# Mutating an antibody Fv against a Bacillales UPF0033 domain-containing protein

Target, a UPF0033 domain-containing protein from Bacillales: MTARIEPDHTYDAGPTGCGELIMNLFLTMKKMRNEQVIKVISYDPGAREDIPAWCRLQNHLLLKREDEGKVSQYYIQKKMSHR

Starting Fv, with each chain numbered sequentially: VH: QVQLVQSGAEVKKPGASVKVSCKASGYTFTTYGINWMRQAPGQGLEWMGWIYTSSGIAKYADKFQGRVTFTLDTSISTAYMELSRLRSDDTAVYYCARIRRGQYGFAYWGQGTLVTVSS VL: DVVMTQSPLSLPVTLGQPASISCRSSQSLEDFLVNINLHWYLQKPGQSPQLLIYKASNRASGVPDRFSGSGSGTDFTLKISRVEAEDVGVYYCMQKDDTSVTFGQGTKLEIK

Here is the predicted structure of the unmutated complex.
Amino acid sequence: MTARIEPDHTYDAGPTGCGELIMNLFLTMKKMRNEQVIKVISYDPGAREDIPAWCRLQNHLLLKREDEGKVSQYYIQKKMSHR
Amino acid sequence: QVQLVQSGAEVKKPGASVKVSCKASGYTFTTYGINWMRQAPGQGLEWMGWIYTSSGIAKYADKFQGRVTFTLDTSISTAYMELSRLRSDDTAVYYCARIRRGQYGFAYWGQGTLVTVSS
Amino acid sequence: DVVMTQSPLSLPVTLGQPASISCRSSQSLEDFLVNINLHWYLQKPGQSPQLLIYKASNRASGVPDRFSGSGSGTDFTLKISRVEAEDVGVYYCMQKDDTSVTFGQGTKLEIK
Repeated sequence: MTARIEPDHTYDAGPTGCGELIMNLFLTMKKMRNEQVIKVISYDPGAREDIPAWCRLQNHLLLKREDEGKVSQYYIQKKMSHR
Repeated sequence: QVQLVQSGAEVKKPGASVKVSCKASGYTFTTYGINWMRQAPGQGLEWMGWIYTSSGIAKYADKFQGRVTFTLDTSISTAYMELSRLRSDDTAVYYCARIRRGQYGFAYWGQGTLVTVSS
Repeated sequence: DVVMTQSPLSLPVTLGQPASISCRSSQSLEDFLVNINLHWYLQKPGQSPQLLIYKASNRASGVPDRFSGSGSGTDFTLKISRVEAEDVGVYYCMQKDDTSVTFGQGTKLEIK
């Protein structure tokens, strides 16, 4: 049985670089409720390093990454931001 | 300062192809995509698609799928739009444009390239 | 496909008077975080379009404060509090979604 993740939100970055993608993602996820999932679509090759690193820095859970050619997709779950 | 400078006007016959260039300066070319629009004489703006300059991935508006191709020469910070099998209703000013930041609309536009298709 | 409908298409205005342009979309332009993907452009005679308002209500750099945008969902308005001669041109609304970019038909503003 393949785990199927149904995102609460989708962010298609379009033709934007990872620096701006990360800033937009940060602002977007601030508005999400804890435990909600966002699917991120990136057309930037640098996303493969930058998005997982950003998730670790923000303490969010990267549930899944999918690649289709040069396009990458990320399923990120918002986690509680304090301890 | 950001500038987009396009190639000069072209006159073409039906059935031919045209290739318009858009040279970027004032920013790191590979950090933003290039969008293409056109405007027929006396008519409104029409989006043709975009190309992301870092990856070369292009997305085309449905109307132009199969007739338009976007390409790049990153060594000279230039994007190209080629439209094939030209018809008289392809007569228009063609524009390249770049977004401001993120999802904030097109703040930087080329000067436009008039393409005239006539027999 | 999203359809963008502007009204009026022709807008003659007396200098110094207010003007208002409406833009209606066939689908809501709000994303999941109430970000509004609606932008306004002015194309002056003989020029390339220029960004006027982004995300429905934010003035672009260098745009005078007599220009304002408002609206949400499917209904949006651009207002000019006092029309000046330099405001002549064609105004376009534009939306961007994940699959397409669509412009309204344009509103030609003229001084009468």

All structures and binding outcomes here are computed predictions, not measurements.

## Round 1

Benchmarked against the starting design, the first parent, heavy W50R/S54L/R101S ranks far lower for predicted binding. Heavy Trp50 lies against target Gly14, Pro15 and Tyr43, whereas heavy Ser54 and Arg101 only graze the target. The variant cannot be placed reliably, but trading that broad aromatic ring for a flexible, charged side chain is a likely cause.

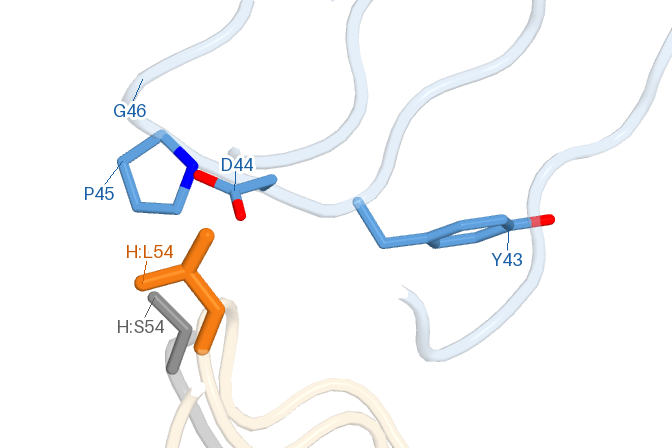
Heavy S54L overlaid on the parent's pose near target Asp44 and Pro45, with the old side chain gray, the new orange and the target blue. Only one of the repeated predictions is pictured each time, with dashes for its possible hydrogen bonds; the text follows the consensus of the predictions, so the two can differ.

## Round 2

As a result of heavy G33Q/S55M, predicted affinity decreases sharply. In the parent, heavy Gly33 forms a backbone-to-backbone hydrogen bond with target Pro15, and heavy Ser55 bonds to the backbone of target Tyr43. No dependable structure emerges, but glutamine may crowd the first contact, and methionine lacks a hydroxyl for the second.

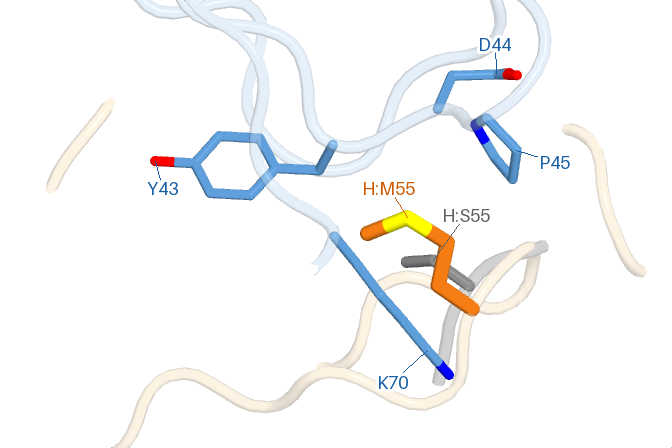
Heavy S55M overlaid on the parent's pose near target Tyr43 and Lys70.

## Round 3

When heavy Y52W and light D98H are introduced, the modelled complex is tighter. Heavy Trp52 keeps tyrosine's hydrogen bond to target Asp44 and covers Pro15 through Gly17, though it gives up the bonds to that loop's backbone. Light His98 contacts target Tyr11 instead of Asp12, possibly relieving repulsion between two acids. This variant becomes the parent.

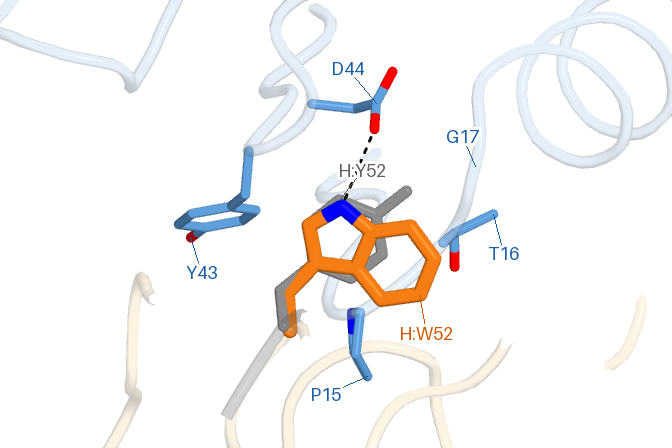
Heavy Y52W beside target Pro15, Gly17 and Asp44.

## Round 4

Relative to the parent, heavy W50R/W52S/I57V is predicted to bind far worse. It removes both tryptophans that meet target Pro15 and Tyr43, and shortens heavy Ile57, which touches target Tyr43, Lys70 and Val71. Its binding geometry is uncertain, but losing so much nonpolar surface probably undermines the patch.

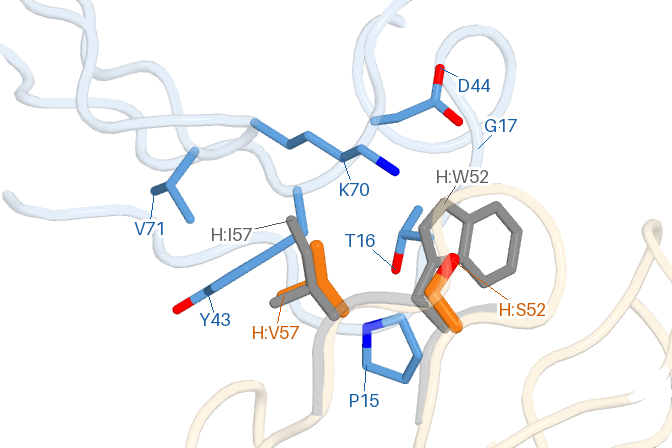
Heavy W52S/I57V overlaid on the parent's pose near target Pro15, Tyr43 and Lys70.

## Round 5

Heavy G33E/S54I/I57L appears to impair predicted binding severely. Heavy Gly33 and Ser54 only brush target Pro15 and Asp44, respectively, so larger residues may not fit, while leucine could alter how heavy position 57 meets target Tyr43. Without a trustworthy structure, these possibilities remain open.

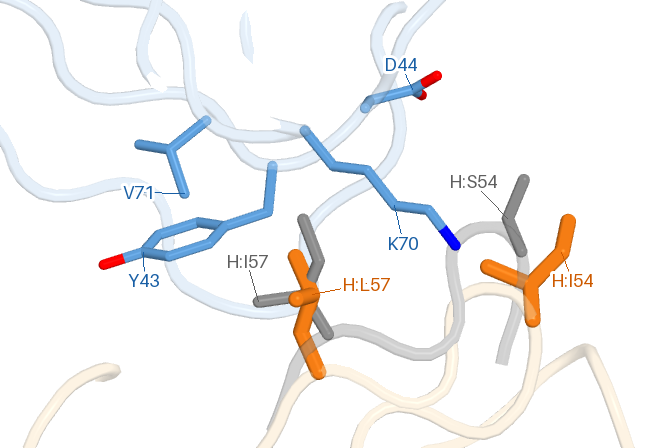
Heavy S54I/I57L beside target Tyr43, Asp44 and Lys70.

## Round 6

Carrying heavy W52Y/S54R/G102Y, the binder forms a stronger predicted interaction than the parent does. Heavy Arg54 turns a marginal contact into a salt bridge with target Asp44 and also leans on Pro45. Heavy Tyr52 regains its bond to the target Gly17 backbone.

Where glycine made no steady contact, heavy Tyr102 rests on Glu20 and Met23 in a target helix, and its backbone bonds to that glutamate. Nearby, heavy Tyr104 gains a hydrogen bond to target Asn24. Charge pairing and wider coverage may both help, and all three mutations are carried forward.

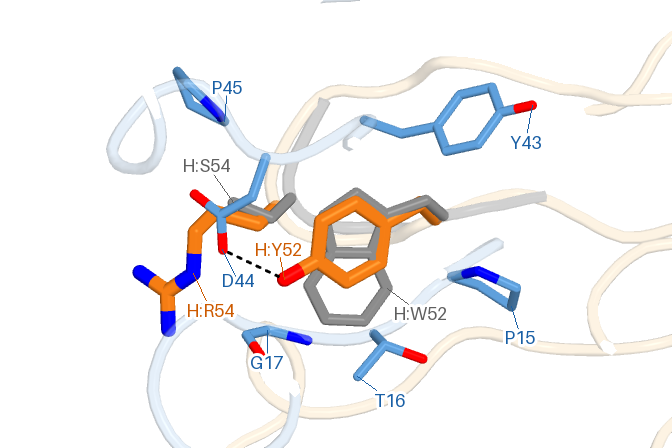
Heavy W52Y/S54R beside target Gly17, Asp44 and Pro45.

## Round 7

Benchmarked against this parent, heavy Y52R/Y104R with light L33I ranks far lower for predicted binding. Heavy Arg52 forms a salt bridge with target Asp44 but drops the bond to Gly17. Both heavy Arg104 and light Ile33 lose contact with target Asn24. The new charge pair apparently cannot offset these losses.

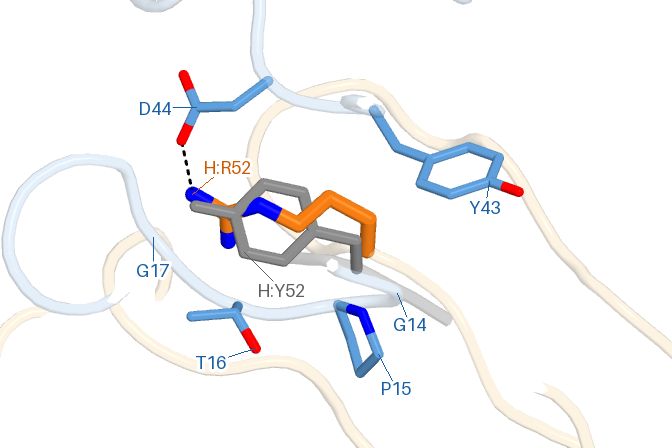
Heavy Y52R beside target Pro15, Gly17 and Asp44.

## Round 8

As a result of heavy W50M/S55D, computed affinity falls steeply, and the complex is poorly defined. Methionine cannot reproduce tryptophan's flat face against target Gly14, Pro15 and Tyr43. Aspartate replaces the hydroxyl bonded to the target Tyr43 backbone with a negative charge, which nearby target Asp44 may repel.

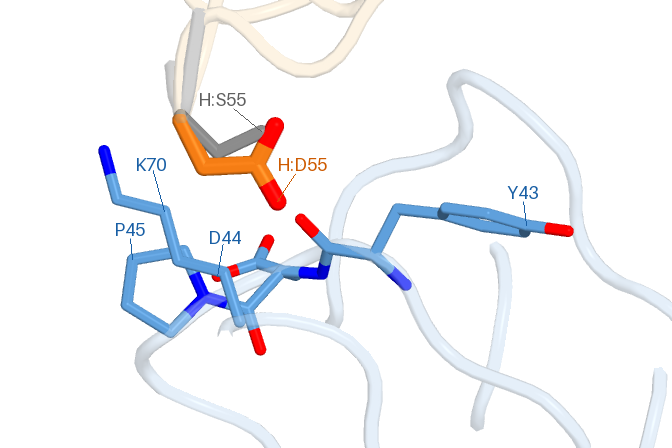
Heavy S55D overlaid on the parent's pose near target Tyr43 and Asp44.

## Round 9

When heavy S55M/Y102L is introduced, the modelled complex is weaker. Heavy Leu102 preserves tyrosine's contacts with target Glu20 and Met23, but heavy Met55 exchanges the bond to target Tyr43 for contact with Pro45. Heavy Arg54 loses that proline, and light Phe32 loses target Lys31. The contacts point more toward S55M, without isolating it.

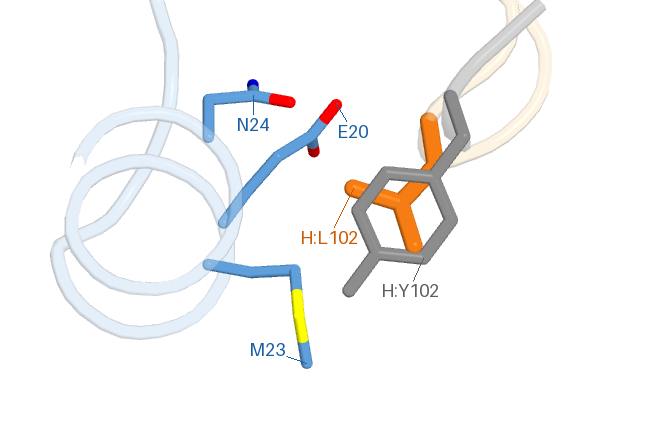
Heavy Y102L beside target Glu20, Met23 and Asn24.

## Round 10

Relative to the parent, heavy Y32L/Y52R with light F32P is expected to bind far worse. Heavy Tyr32 is peripheral, but heavy Tyr52 bonds to target Gly17 and Asp44, and light Phe32 nestles against target His9, Thr28, Lys31 and Met32. Losing these last two rings is a plausible cause, although the new contacts are unresolved.

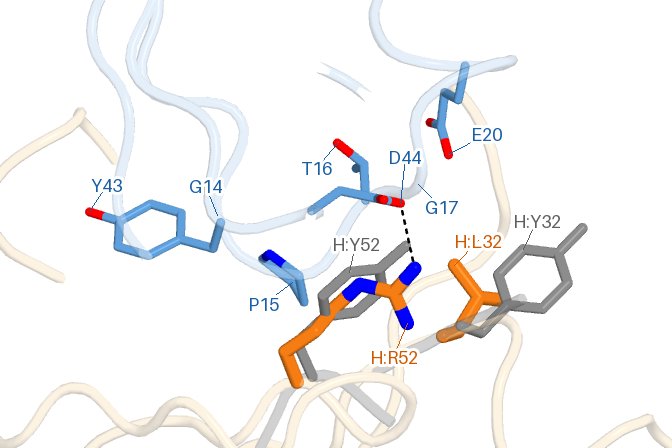
Heavy Y32L/Y52R beside target Pro15, Glu20 and Asp44.

## Round 11

Heavy Y52L/R101Y/Y102V appears to impair modelled binding greatly and yields no reliable structure. Leucine cannot make the side-chain hydrogen bonds of heavy Tyr52. The other mutations remove a positive charge and a ring that both lie against target Glu20, perhaps loosening the hold on that helix.

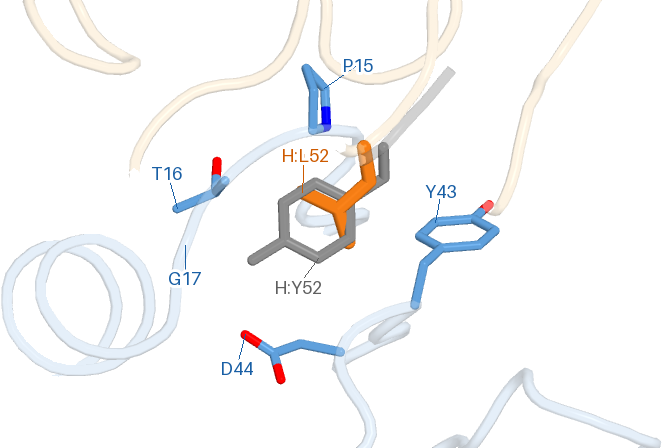
Heavy Y52L beside target Pro15, Tyr43 and Asp44.

## Round 12

Carrying heavy Y32L/Y52H and light H98V, the binder forms a stronger predicted interaction than the parent does. Heavy His52 keeps the hydrogen bond to target Asp44 and bonds to the backbone of Thr16 instead of Gly17. Heavy Thr31 and Gly33 gain backbone bonds to target Gly17 and Pro15, respectively, perhaps because the smaller side chains let the loops settle together.

Light Val98 retains contact with target Asp12 and adds Gly14, while heavy Leu32 stays peripheral. This variant becomes the parent.

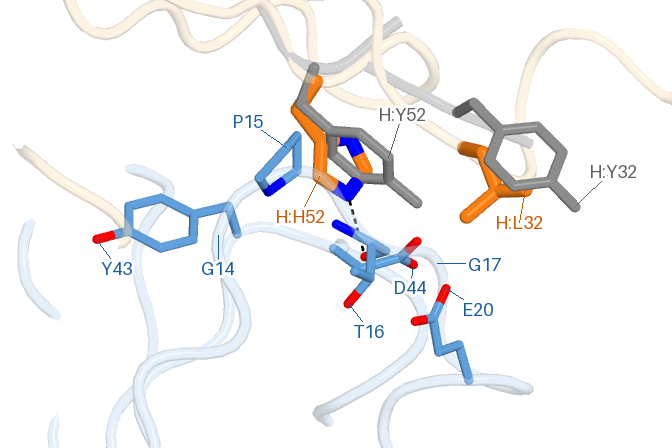
Heavy Y32L/Y52H beside target Thr16, Glu20 and Asp44.

## Round 13

Benchmarked against this parent, heavy H52F/Y102G with light V98D ranks far lower for predicted binding. Heavy Phe52 occupies histidine's site but has no polar ring atoms to bond with target Thr16 or Asp44. Heavy Gly102 gives up target Met23 and only skims Glu20, while light Asp98 returns an acid beside target Asp12. Each change may contribute.

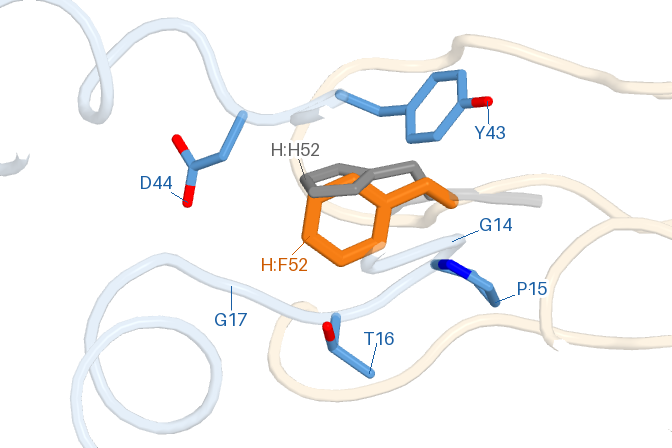
Heavy H52F beside target Pro15, Thr16 and Asp44.

## Round 14

As a result of heavy G33S/S55D and light V98D, predicted affinity drops greatly, with no clear binding mode. The heavy mutations alter residues bonded to the backbones of target Pro15 and Tyr43. They are the stronger suspects, since light Asp98 sits beside target Asp12 in other complexes that remain well defined.

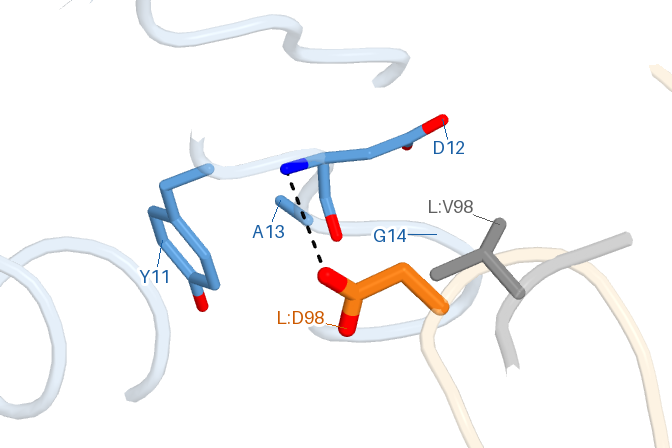
Light V98D beside target Asp12 and Gly14.

## Round 15

When heavy W50Y/R54W/Y104H is introduced, the modelled complex is much weaker and its geometry uncertain. The mutations shrink the ring against target Pro15, remove the salt bridge to target Asp44 and shorten the partner of target Asn24. Aromatic character alone is apparently insufficient across these sites.

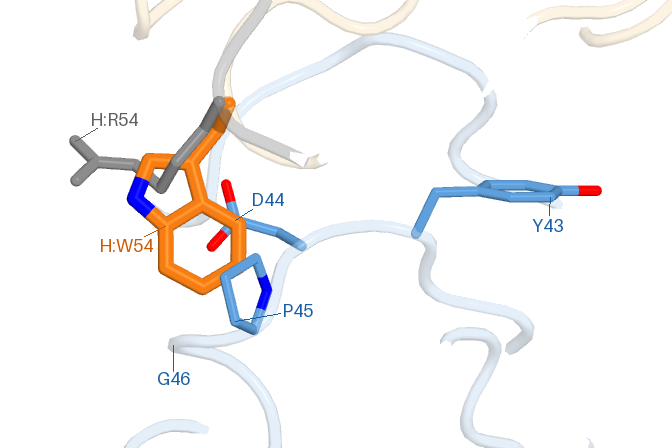
Heavy R54W overlaid on the parent's pose near target Asp44 and Pro45.

## Round 16

Relative to the parent, heavy T31S/H52R/R101S is predicted to bind far worse and cannot be positioned with confidence. Heavy Thr31 bonds through its backbone, which serine retains, and heavy Arg101 hardly reaches target Glu20. Suspicion therefore falls on H52R, since arginine may fit poorly where histidine bridges target Thr16 and Asp44.

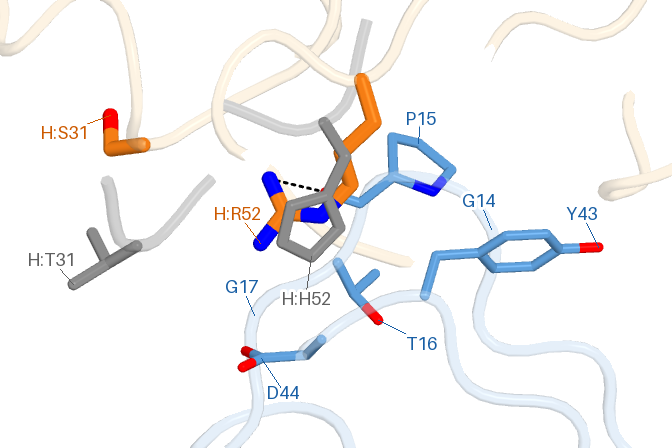
Heavy T31S/H52R beside target Thr16, Gly17 and Asp44.

## Round 17

Heavy G33Y/W50Y/H52N appears to weaken predicted binding drastically. All three parent residues meet target Pro15. Adding bulk at the glycine while shrinking the other two probably spoils their fit around the proline, though no dependable structure shows this.

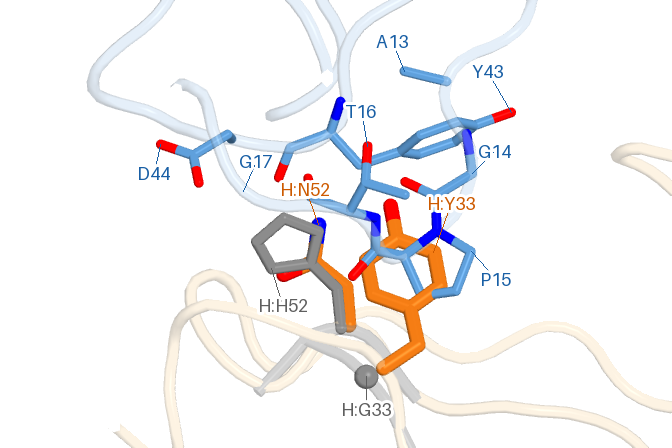
Heavy G33Y/H52N overlaid on the parent's pose near target Pro15 and Asp44.

## Round 18

Carrying heavy W50I/I57L and light F32Y, the binder forms a far weaker predicted interaction than the parent does. The heavy mutations reshape two contacts with target Tyr43, and the light mutation adds a hydroxyl near target Met32. The new arrangement is unclear, but the result matches every other variant lacking heavy Trp50.

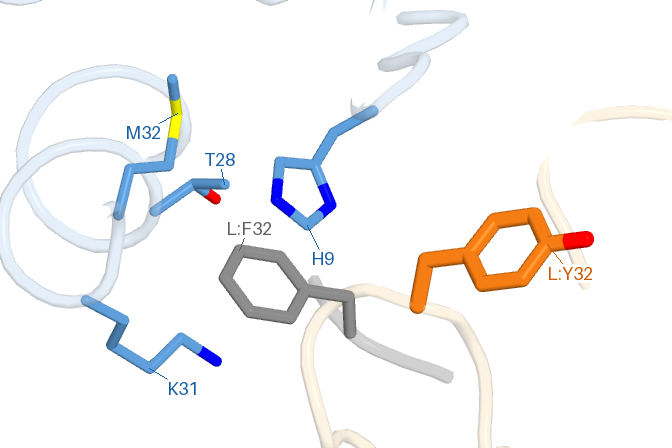
Light F32Y overlaid on the parent's pose near target His9, Thr28 and Met32.

## The resulting design and the target's preferences

The round 12 variant is the best overall, with predicted binding far better than the start. It carries heavy Y32L/Y52H/S54R/G102Y and light D98V.

Final sequence: VH: QVQLVQSGAEVKKPGASVKVSCKASGYTFTTLGINWMRQAPGQGLEWMGWIHTRSGIAKYADKFQGRVTFTLDTSISTAYMELSRLRSDDTAVYYCARIRRYQYGFAYWGQGTLVTVSS VL: DVVMTQSPLSLPVTLGQPASISCRSSQSLEDFLVNINLHWYLQKPGQSPQLLIYKASNRASGVPDRFSGSGSGTDFTLKISRVEAEDVGVYYCMQKDVTSVTFGQGTKLEIK

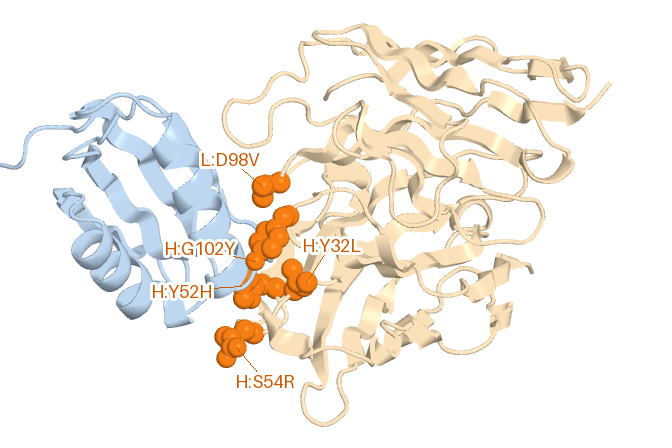
The final complex, with the target pale blue, the binder pale orange and side chains that differ from the start as orange spheres.

Because no mutation is tested alone, preferences at single positions are inferences. Around target Pro15, Tyr43 and Asp44, the predictions favor a heavy chain with tiny Gly33, broad Trp50 and a hydrogen-bonding ring at position 52, which is histidine in the best design. Heavy Arg54 supplies a complementary charge, Ser55 a small hydrogen-bond donor and Ile57 nonpolar packing.

From target Glu20 to Met32, they favor a large side chain such as heavy Tyr102, a hydrogen bond from heavy Tyr104, and hydrophobic light Phe32 and Leu33. Beside target Asp12, they favor an uncharged residue such as light Val98.

The predictions argue against enlarging heavy Gly33, replacing heavy Trp50 or Ser55, putting arginine or a purely nonpolar residue at heavy position 52, and placing acids near target Asp12 or Asp44.